User: The target is a DinB family protein from Actinomycetota: MLDPTITAAREIIEESIEGMRGAIAGLPADALNWRPAGEGTNPIAVLAVHAMHSTRSWLAVATGGPLPDRDRDAEFRTVVADPRELWETVDRLAADCSGLLRTEDAFEPGTMRESHSRASSGRAEIVSGAWALLHAVEHLREHMGHAQLTRQLWDQREG
The starting minibinder is: QSREDIIESAVFLIRSPGFHRSPQFRKNVLVVAKDPELREALRRALIERGIDPSIIDEVIEEDRQ

Co-folded model of the target and the binder:
């Protein structure tokens, strides 16, 4: 029997990944690396890479799997020379997320787990499986919206 | 079409939890707010949705500091 909460999260995450792919589709490298307001903004390439890595990590927390090895600082330094590199990264991380979402038997909403997130003290923040799952959904959709606006602003410059 | 998409995306970001806590969300909205026609369209869209449009002025003022 499929848990309706996991089913809904999977559907929303898959829709959000498609939205992220839509924001990337057809863009040259200069568009993917463009910062709409300079240093205070992130380009689509950063938004996509960060969002996908973060989603995978939160899903690993939610399903009790080993936490992926991440270099968060490197995500924010992303610069894409070839748009295919970004497509391949998104595809690989999307496949990882799909794999984690298929382990729904391991989802325990009340289980508390150490996450990849750090409190100011340096200690791992501990969250429930339910919180991790819902936060994965929330965080991904926020960054999808970011990427979509950034693409729309780029497209307006060209038109 | 593309202006409508921009306005819907800007409203989405304004409604998101990260808007009030992340300068990056606000700076993206600032890009929209600096174009007078987009600013007025965004103001109208916020009013239609019951969102206080003064948030646009706050974003602009924050940038001037």
């Amino acid at each position: 029997m499929l848990d309706p909460t996991i089913t809904a999260a999977r559907e929303i995450i898959e829709e959000s990944i498609e939205g992220m792919r839509g924001a990337i589709a057809g863009l040259p490298a200069d568009a993917l690396n463009w910062r709409p307001a300079g240093e205070g903004t992130n380009p689509i390439a950063v938004l996509a890479v960060h969002a996908m890595h973060s989603t995978r990590s939160w899903l690993a927390v939610a399903t009790g799997g080993p936490l992926p090895d991440r270099d968060r600082d490197a995500e924010f330094r992303t610069v894409v020379a070839d748009p295919r590199e970004l497509w391949e990264t998104v595809d690989r991380l999307a496949a990882d997320c799909s794999g984690l979402l298929r382990t729904e038997d391991a989802f325990e909403p009340g289980t508390m787990r150490e996450s990849h997130s750090r409190a100011s003290s340096g200690r791992a923040e501990i969250v429930s499986g339910a919180w991790a799952l819902l936060h994965a959904v929330e965080h991904l959709r926020e960054h999808m919206g970011h990427a979509q606006l950034t693409r729309q602003l780029w497209d307006q410059r060209e038109g | 079409q593309s202006r409508e998409d921009i306005i819907e995306s800007a409203v989405f970001l304004i409604r998101s939890p990260g808007f009030h806590r992340s300068p990056q969300f606000r700076k993206n909205v600032l890009v929209v707010a600096k174009d007078p026609e987009l600013r007025e369209a965004l103001r109208r869209a916020l009013i239609e949705r019951g969102i206080d449009p003064s948030i646009i002025d706050e974003v602009i003022e924050e940038d001037r500091q």
Where do they meet?

Reply: The binder's first two helices and their connecting loop cover a helical stretch of the target, Glu138 to Gln156, and a loop spanning Pro36 to Asn42. All structures and binding outcomes here are model predictions, not assay measurements.

User: What does Ile6→Tyr do in the binder's first helix?

Reply: Ile6 rests against target Gln152 and Gln156. The change is predicted to diminish binding sharply, leaving no reliable placement. The ring may be too bulky here.

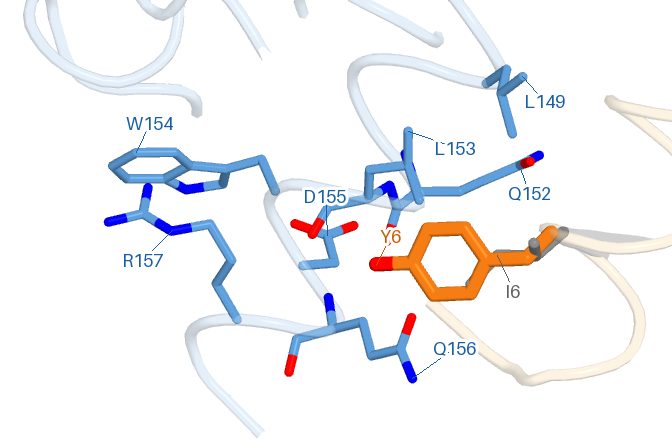
Ile6→Tyr on the parent's pose near target Gln152 and Gln156, with old side chains gray, new ones orange and target residues blue. Throughout, dashed lines are the polar contacts of just the one model drawn; the text goes by what most predictions agree on, which may be fewer bonds.

User: And Phe25→Tyr with Lys27→Tyr, in the second helix?

Reply: Phe25 touches target Glu142 and His146, and Lys27 meets target Gly40. This design is predicted to bind far worse, with no dependable pose. Either tyrosine could be responsible.

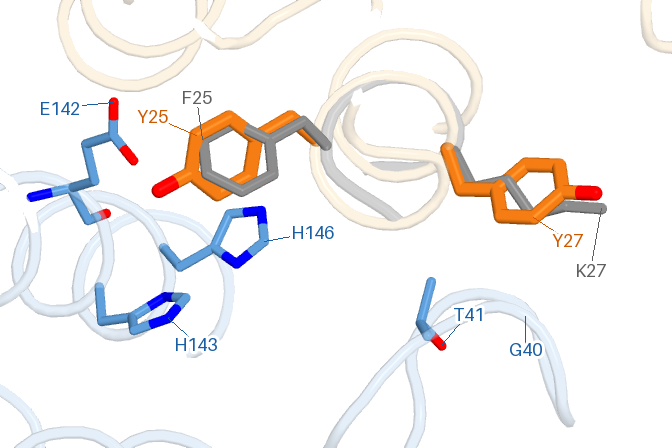
Phe25→Tyr and Lys27→Tyr on the parent's pose, near target Gly40, Glu142 and His146.

User: What about Phe25→Leu with Leu30→Ala?

Reply: Phe25 has those same partners, while Leu30 makes no lasting target contact. The pair is predicted to boost binding and becomes the parent sequence. Leu25 keeps both partners, binder Ser16 gains a hydrogen bond to target Glu142, and binder Lys27 reaches target Thr41. Leucine may fit more easily, though Ala30 could also contribute.

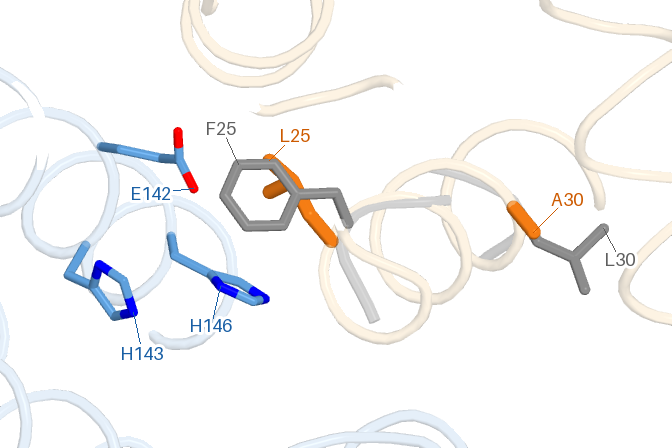
Phe25→Leu and Leu30→Ala, with target Glu142, His143 and His146.

User: How do Phe19→Trp and Arg21→Leu fare in the binder's loop?

Reply: Phe19 grazes target Glu142, and Arg21 forms a salt bridge with target Glu138. The design is predicted to bind much worse and has no clear placement. Leucine cannot make that bridge, but the larger tryptophan is also a suspect.

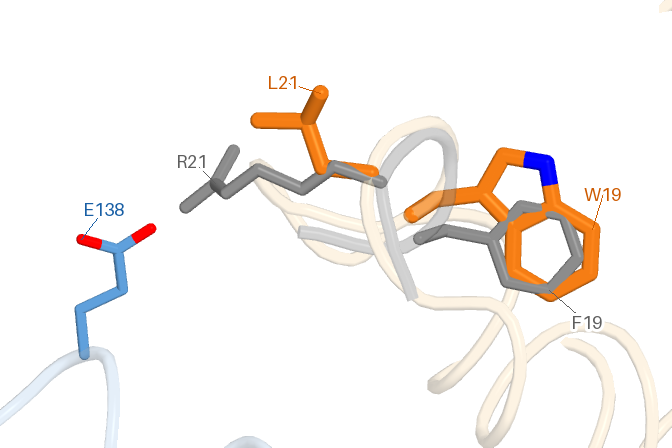
Phe19→Trp and Arg21→Leu on the parent's pose, with target Glu138.

User: Suppose we combine Asp5→Tyr and Ser16→Lys?

Reply: Asp5, in the first helix, touches target Gln152, and Ser16 hydrogen-bonds to target Glu142. Together the changes are predicted to diminish binding greatly, and the pose is uncertain. Either larger side chain might crowd the interface.

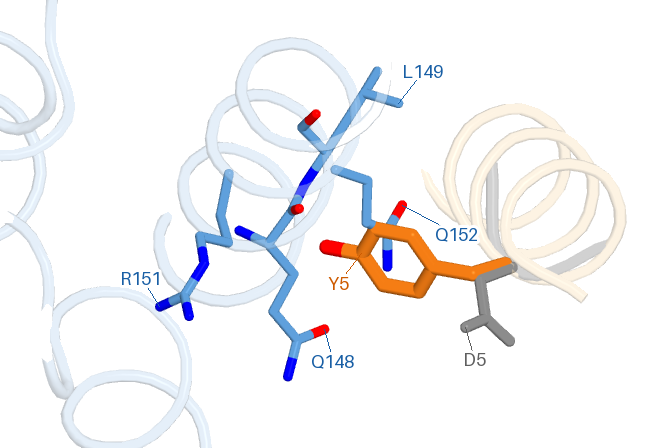
Asp5→Tyr on the parent's pose, near target Gln148, Leu149 and Gln152.

User: What happens with Pro17→Glu?

Reply: This loop proline lies against target Glu138. Its replacement is predicted to bind worse. Glu17 puts negative charge beside Glu138, and binder Ser16 loses its hydrogen bond. Repulsion is a likely cause, perhaps with a looser loop.

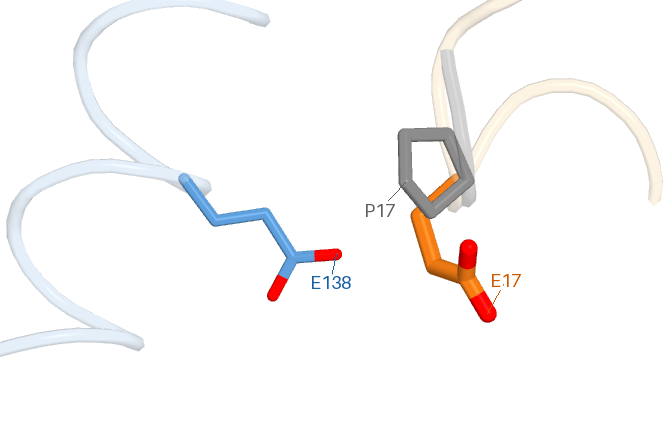
Pro17→Glu beside target Glu138.

User: And Asn28→Lys with Asp35→Glu?

Reply: Asn28, in the second helix, hydrogen-bonds to target His146 and Thr150, while loop residue Asp35 brushes target Gln156. The pair is predicted to diminish binding. The binder shifts, placing Lys28 against target Gly22 and near the like charge of target Arg151, with Glu35 out of contact. Lysine may be too long for the original spot.

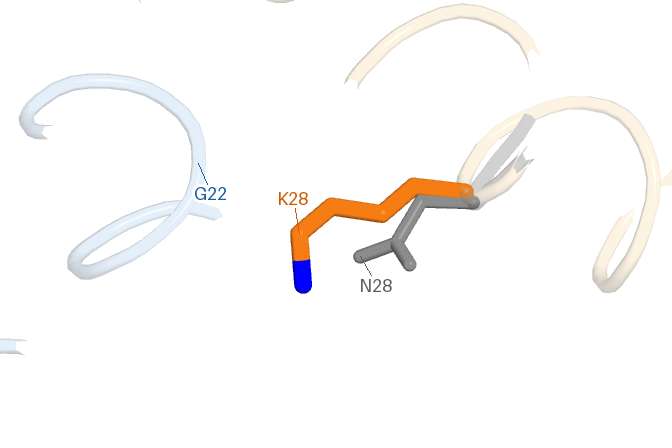
Asn28→Lys near target Gly22, with the parent binder laid onto the new pose.

User: What of Arg21→Ser with Lys27→Glu?

Reply: Arg21 pairs with target Glu138, and Lys27 touches target Gly40 and Thr41. Predicted binding is about the same, and the parent sequence stays. Ser21 loses contact and Glu27 keeps only Gly40. The salt bridge seems dispensable, which casts suspicion on the earlier Trp19.

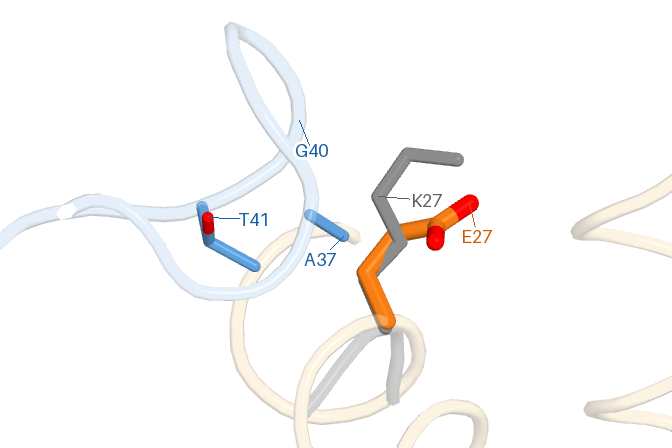
Lys27→Glu near target Ala37, Gly40 and Thr41.

User: How about Ser9→Thr and Phe12→Trp, in the first helix?

Reply: Ser9 touches target Leu149 and hydrogen-bonds to Gln152, while Phe12 covers target Arg141 and Gly145. This design is predicted to bind worse. The binder moves: both new residues meet target Ala25 and Trp87, and Trp12 hydrogen-bonds to target Asp91. The original site may lack room for one or both.

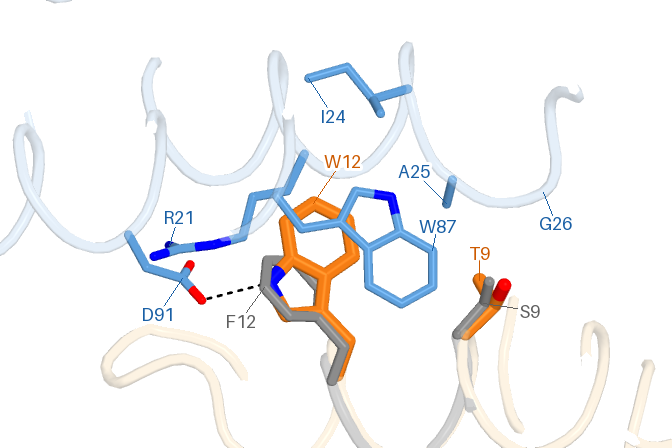
Ser9→Thr and Phe12→Trp near target Ala25, Trp87 and Asp91, with the parent binder laid onto the new pose.

User: And Phe19→Ser alone?

Reply: Phe19 only skims target Glu142. Serine is predicted to diminish binding severely, with no trustworthy pose. Target contacts don't explain this; the ring may support the binder's own loop.

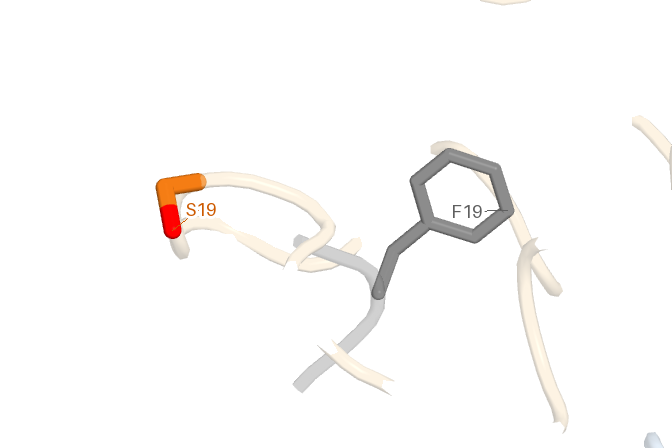
Phe19→Ser on the parent's pose, with no target residue close enough to draw.

User: What do Leu13→Gln and Asn28→Asp do?

Reply: Leu13, in the first helix, nestles against target Gly145, His146 and Leu149. Asn28 bonds to target His146 and Thr150. The design is predicted to bind far worse, without a settled placement. Burying a polar group or a charge here is probably costly.

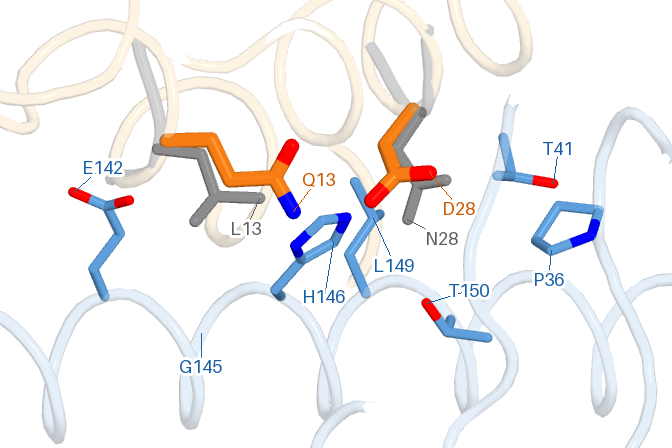
Leu13→Gln and Asn28→Asp on the parent's pose, near target His146, Leu149 and Thr150.

User: What about Leu25→Ala with Val32→Ile?

Reply: Leu25 contacts target Glu142 and His146, and Val32, further along that helix, meets target Leu149. These changes are predicted to diminish binding greatly. Ile32 keeps its partner, but Ala25 reaches only His146. Binder Ser16 loses its bond to Glu142, and binder Asn28 loses His146. Alanine may leave a gap, though isoleucine could share the blame.

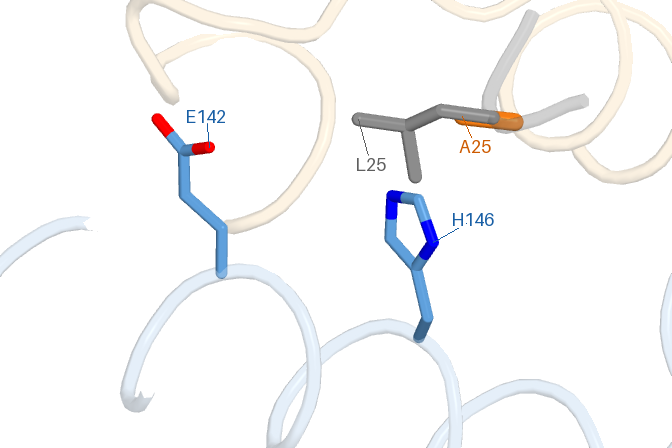
Leu25→Ala beside target Glu142 and His146.

User: And Ser9→Met with Gln24→Ser?

Reply: Ser9 bonds to target Gln152, while Gln24, in the second helix, lightly touches target Gly40 to Asn42 and His146. The pair is predicted to bind much worse and yields no reliable pose. Methionine may overfill serine's space, but this design cannot separate the changes.

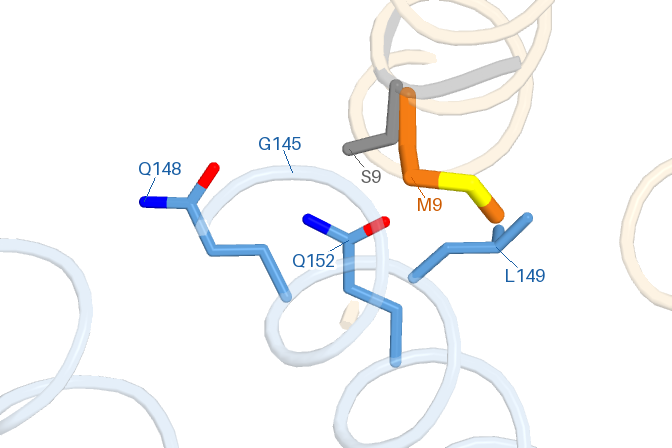
Ser9→Met on the parent's pose, near target Gly145, Leu149 and Gln152.

User: How does Asn28→Thr fare?

Reply: Asn28 lies against target His146 and bonds to it and Thr150. Threonine is predicted to boost binding greatly and joins the parent sequence. It gives up the Thr150 bond, keeps the His146 bond and adds contact with target Leu149. Its hydroxyl and methyl groups probably suit this partly polar, partly greasy spot.

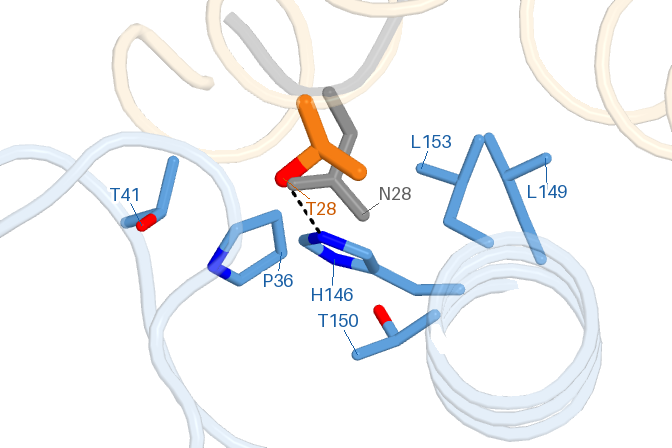
Asn28→Thr among target His146, Leu149 and Thr150.

User: What does Leu13→Phe do?

Reply: Leu13 sits against target Gly145, His146 and Leu149. The design is predicted to bind far worse. Phe13 keeps those partners and binder Val32 gains target Leu153, but binder Phe12, Ser16 and Pro17 lose interactions with target Gly145, Glu142 and Glu138, respectively. The ring may prop its neighbors away.

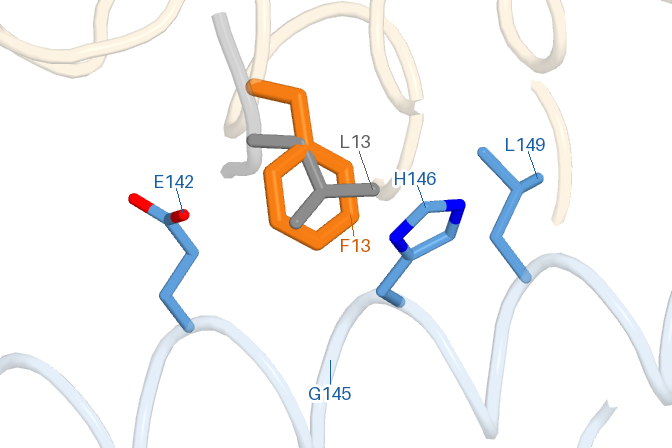
Leu13→Phe against target Gly145, His146 and Leu149.

User: And Ser9→Leu with Leu25→Phe?

Reply: Ser9 meets target Leu149 and Gln152, and Leu25 meets target Glu142 and His146. The combination is predicted to diminish binding steeply, leaving the placement unresolved. The starting binder docks with Phe25, so crowding by Leu9 seems the likelier cause.

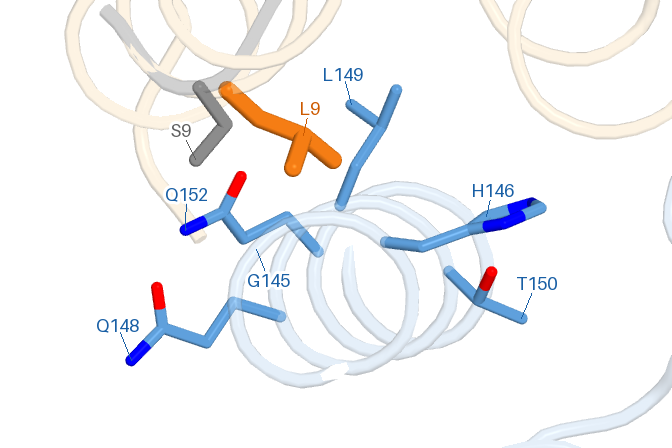
Ser9→Leu on the parent's pose, near target Gly145, Leu149 and Gln152.

User: What about Gln24→Leu?

Reply: In the current parent sequence, Gln24 hydrogen-bonds to target Asn42. With leucine, the design is predicted to bind worse. Leu24 touches target Gly40 and Thr41 instead, which apparently cannot replace the bond.

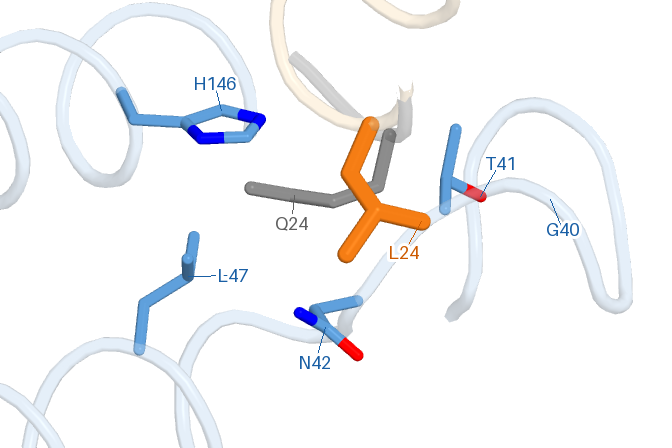
Gln24→Leu near target Gly40, Thr41 and Asn42.

User: And Gln24→Ser by itself?

Reply: This replaces the same partner of target Asn42. Predicted binding is essentially unchanged, so the parent sequence stays. Ser24 hydrogen-bonds to Asn42, including its backbone, suggesting that polarity matters more than length. It also points to Met9 as the trouble in the earlier pair.

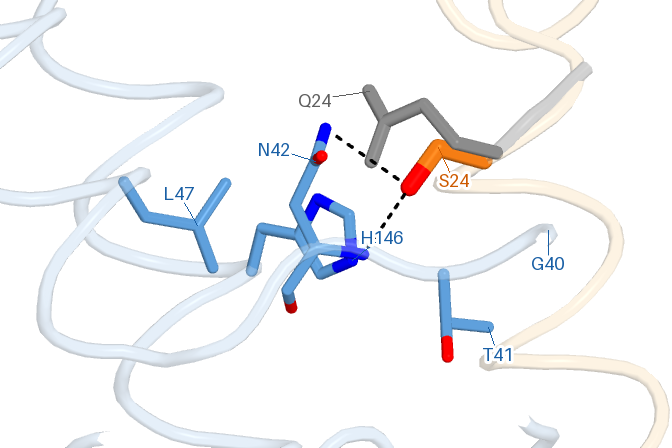
Gln24→Ser near target Thr41 and Asn42.

User: Which design is best overall?

Reply: The one carrying Phe25→Leu, Leu30→Ala and Asn28→Thr: QSREDIIESAVFLIRSPGFHRSPQLRKTVAVVAKDPELREALRRALIERGIDPSIIDEVIEEDRQ
It is predicted to bind far better than the start, with a confidently modelled interface.

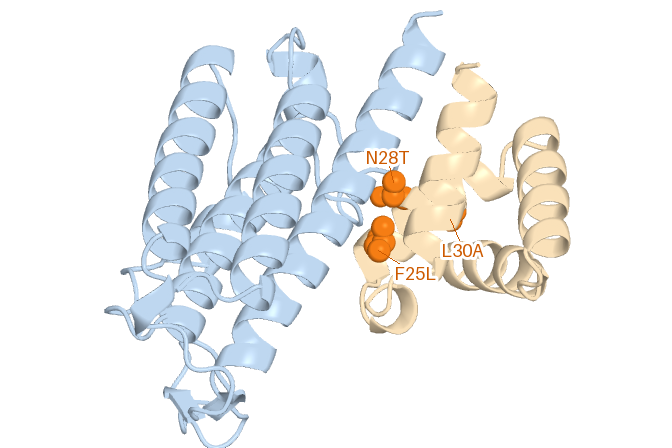
The final complex, with the target pale blue, the binder pale orange and changed side chains as orange spheres.

User: So what does this target want from a binder?

Reply: The predictions favor closely fitting, moderately sized side chains around target Gly145, His146 and Leu149. On the binder, that means leucine at 13, probably leucine at 25, and threonine at 28 to combine a hydrogen bond with nonpolar contact. Binder Ile6, Phe12, Val31 and Val32 extend the nonpolar surface.

Around that core, they favor binder Ser9 bonding to target Gln152, binder Ser16 and the Gly18 backbone bonding to target Glu142, and a polar residue at 24 for target Asn42. Binder Phe19 is worth keeping despite its slight contact, while positions 21 and 27 appear more tolerant.

They disfavor aromatic rings at binder positions 6 and 13 and an acid at 17, beside target Glu138. Paired changes also suggest avoiding anything larger than serine at 9 or charged at 28.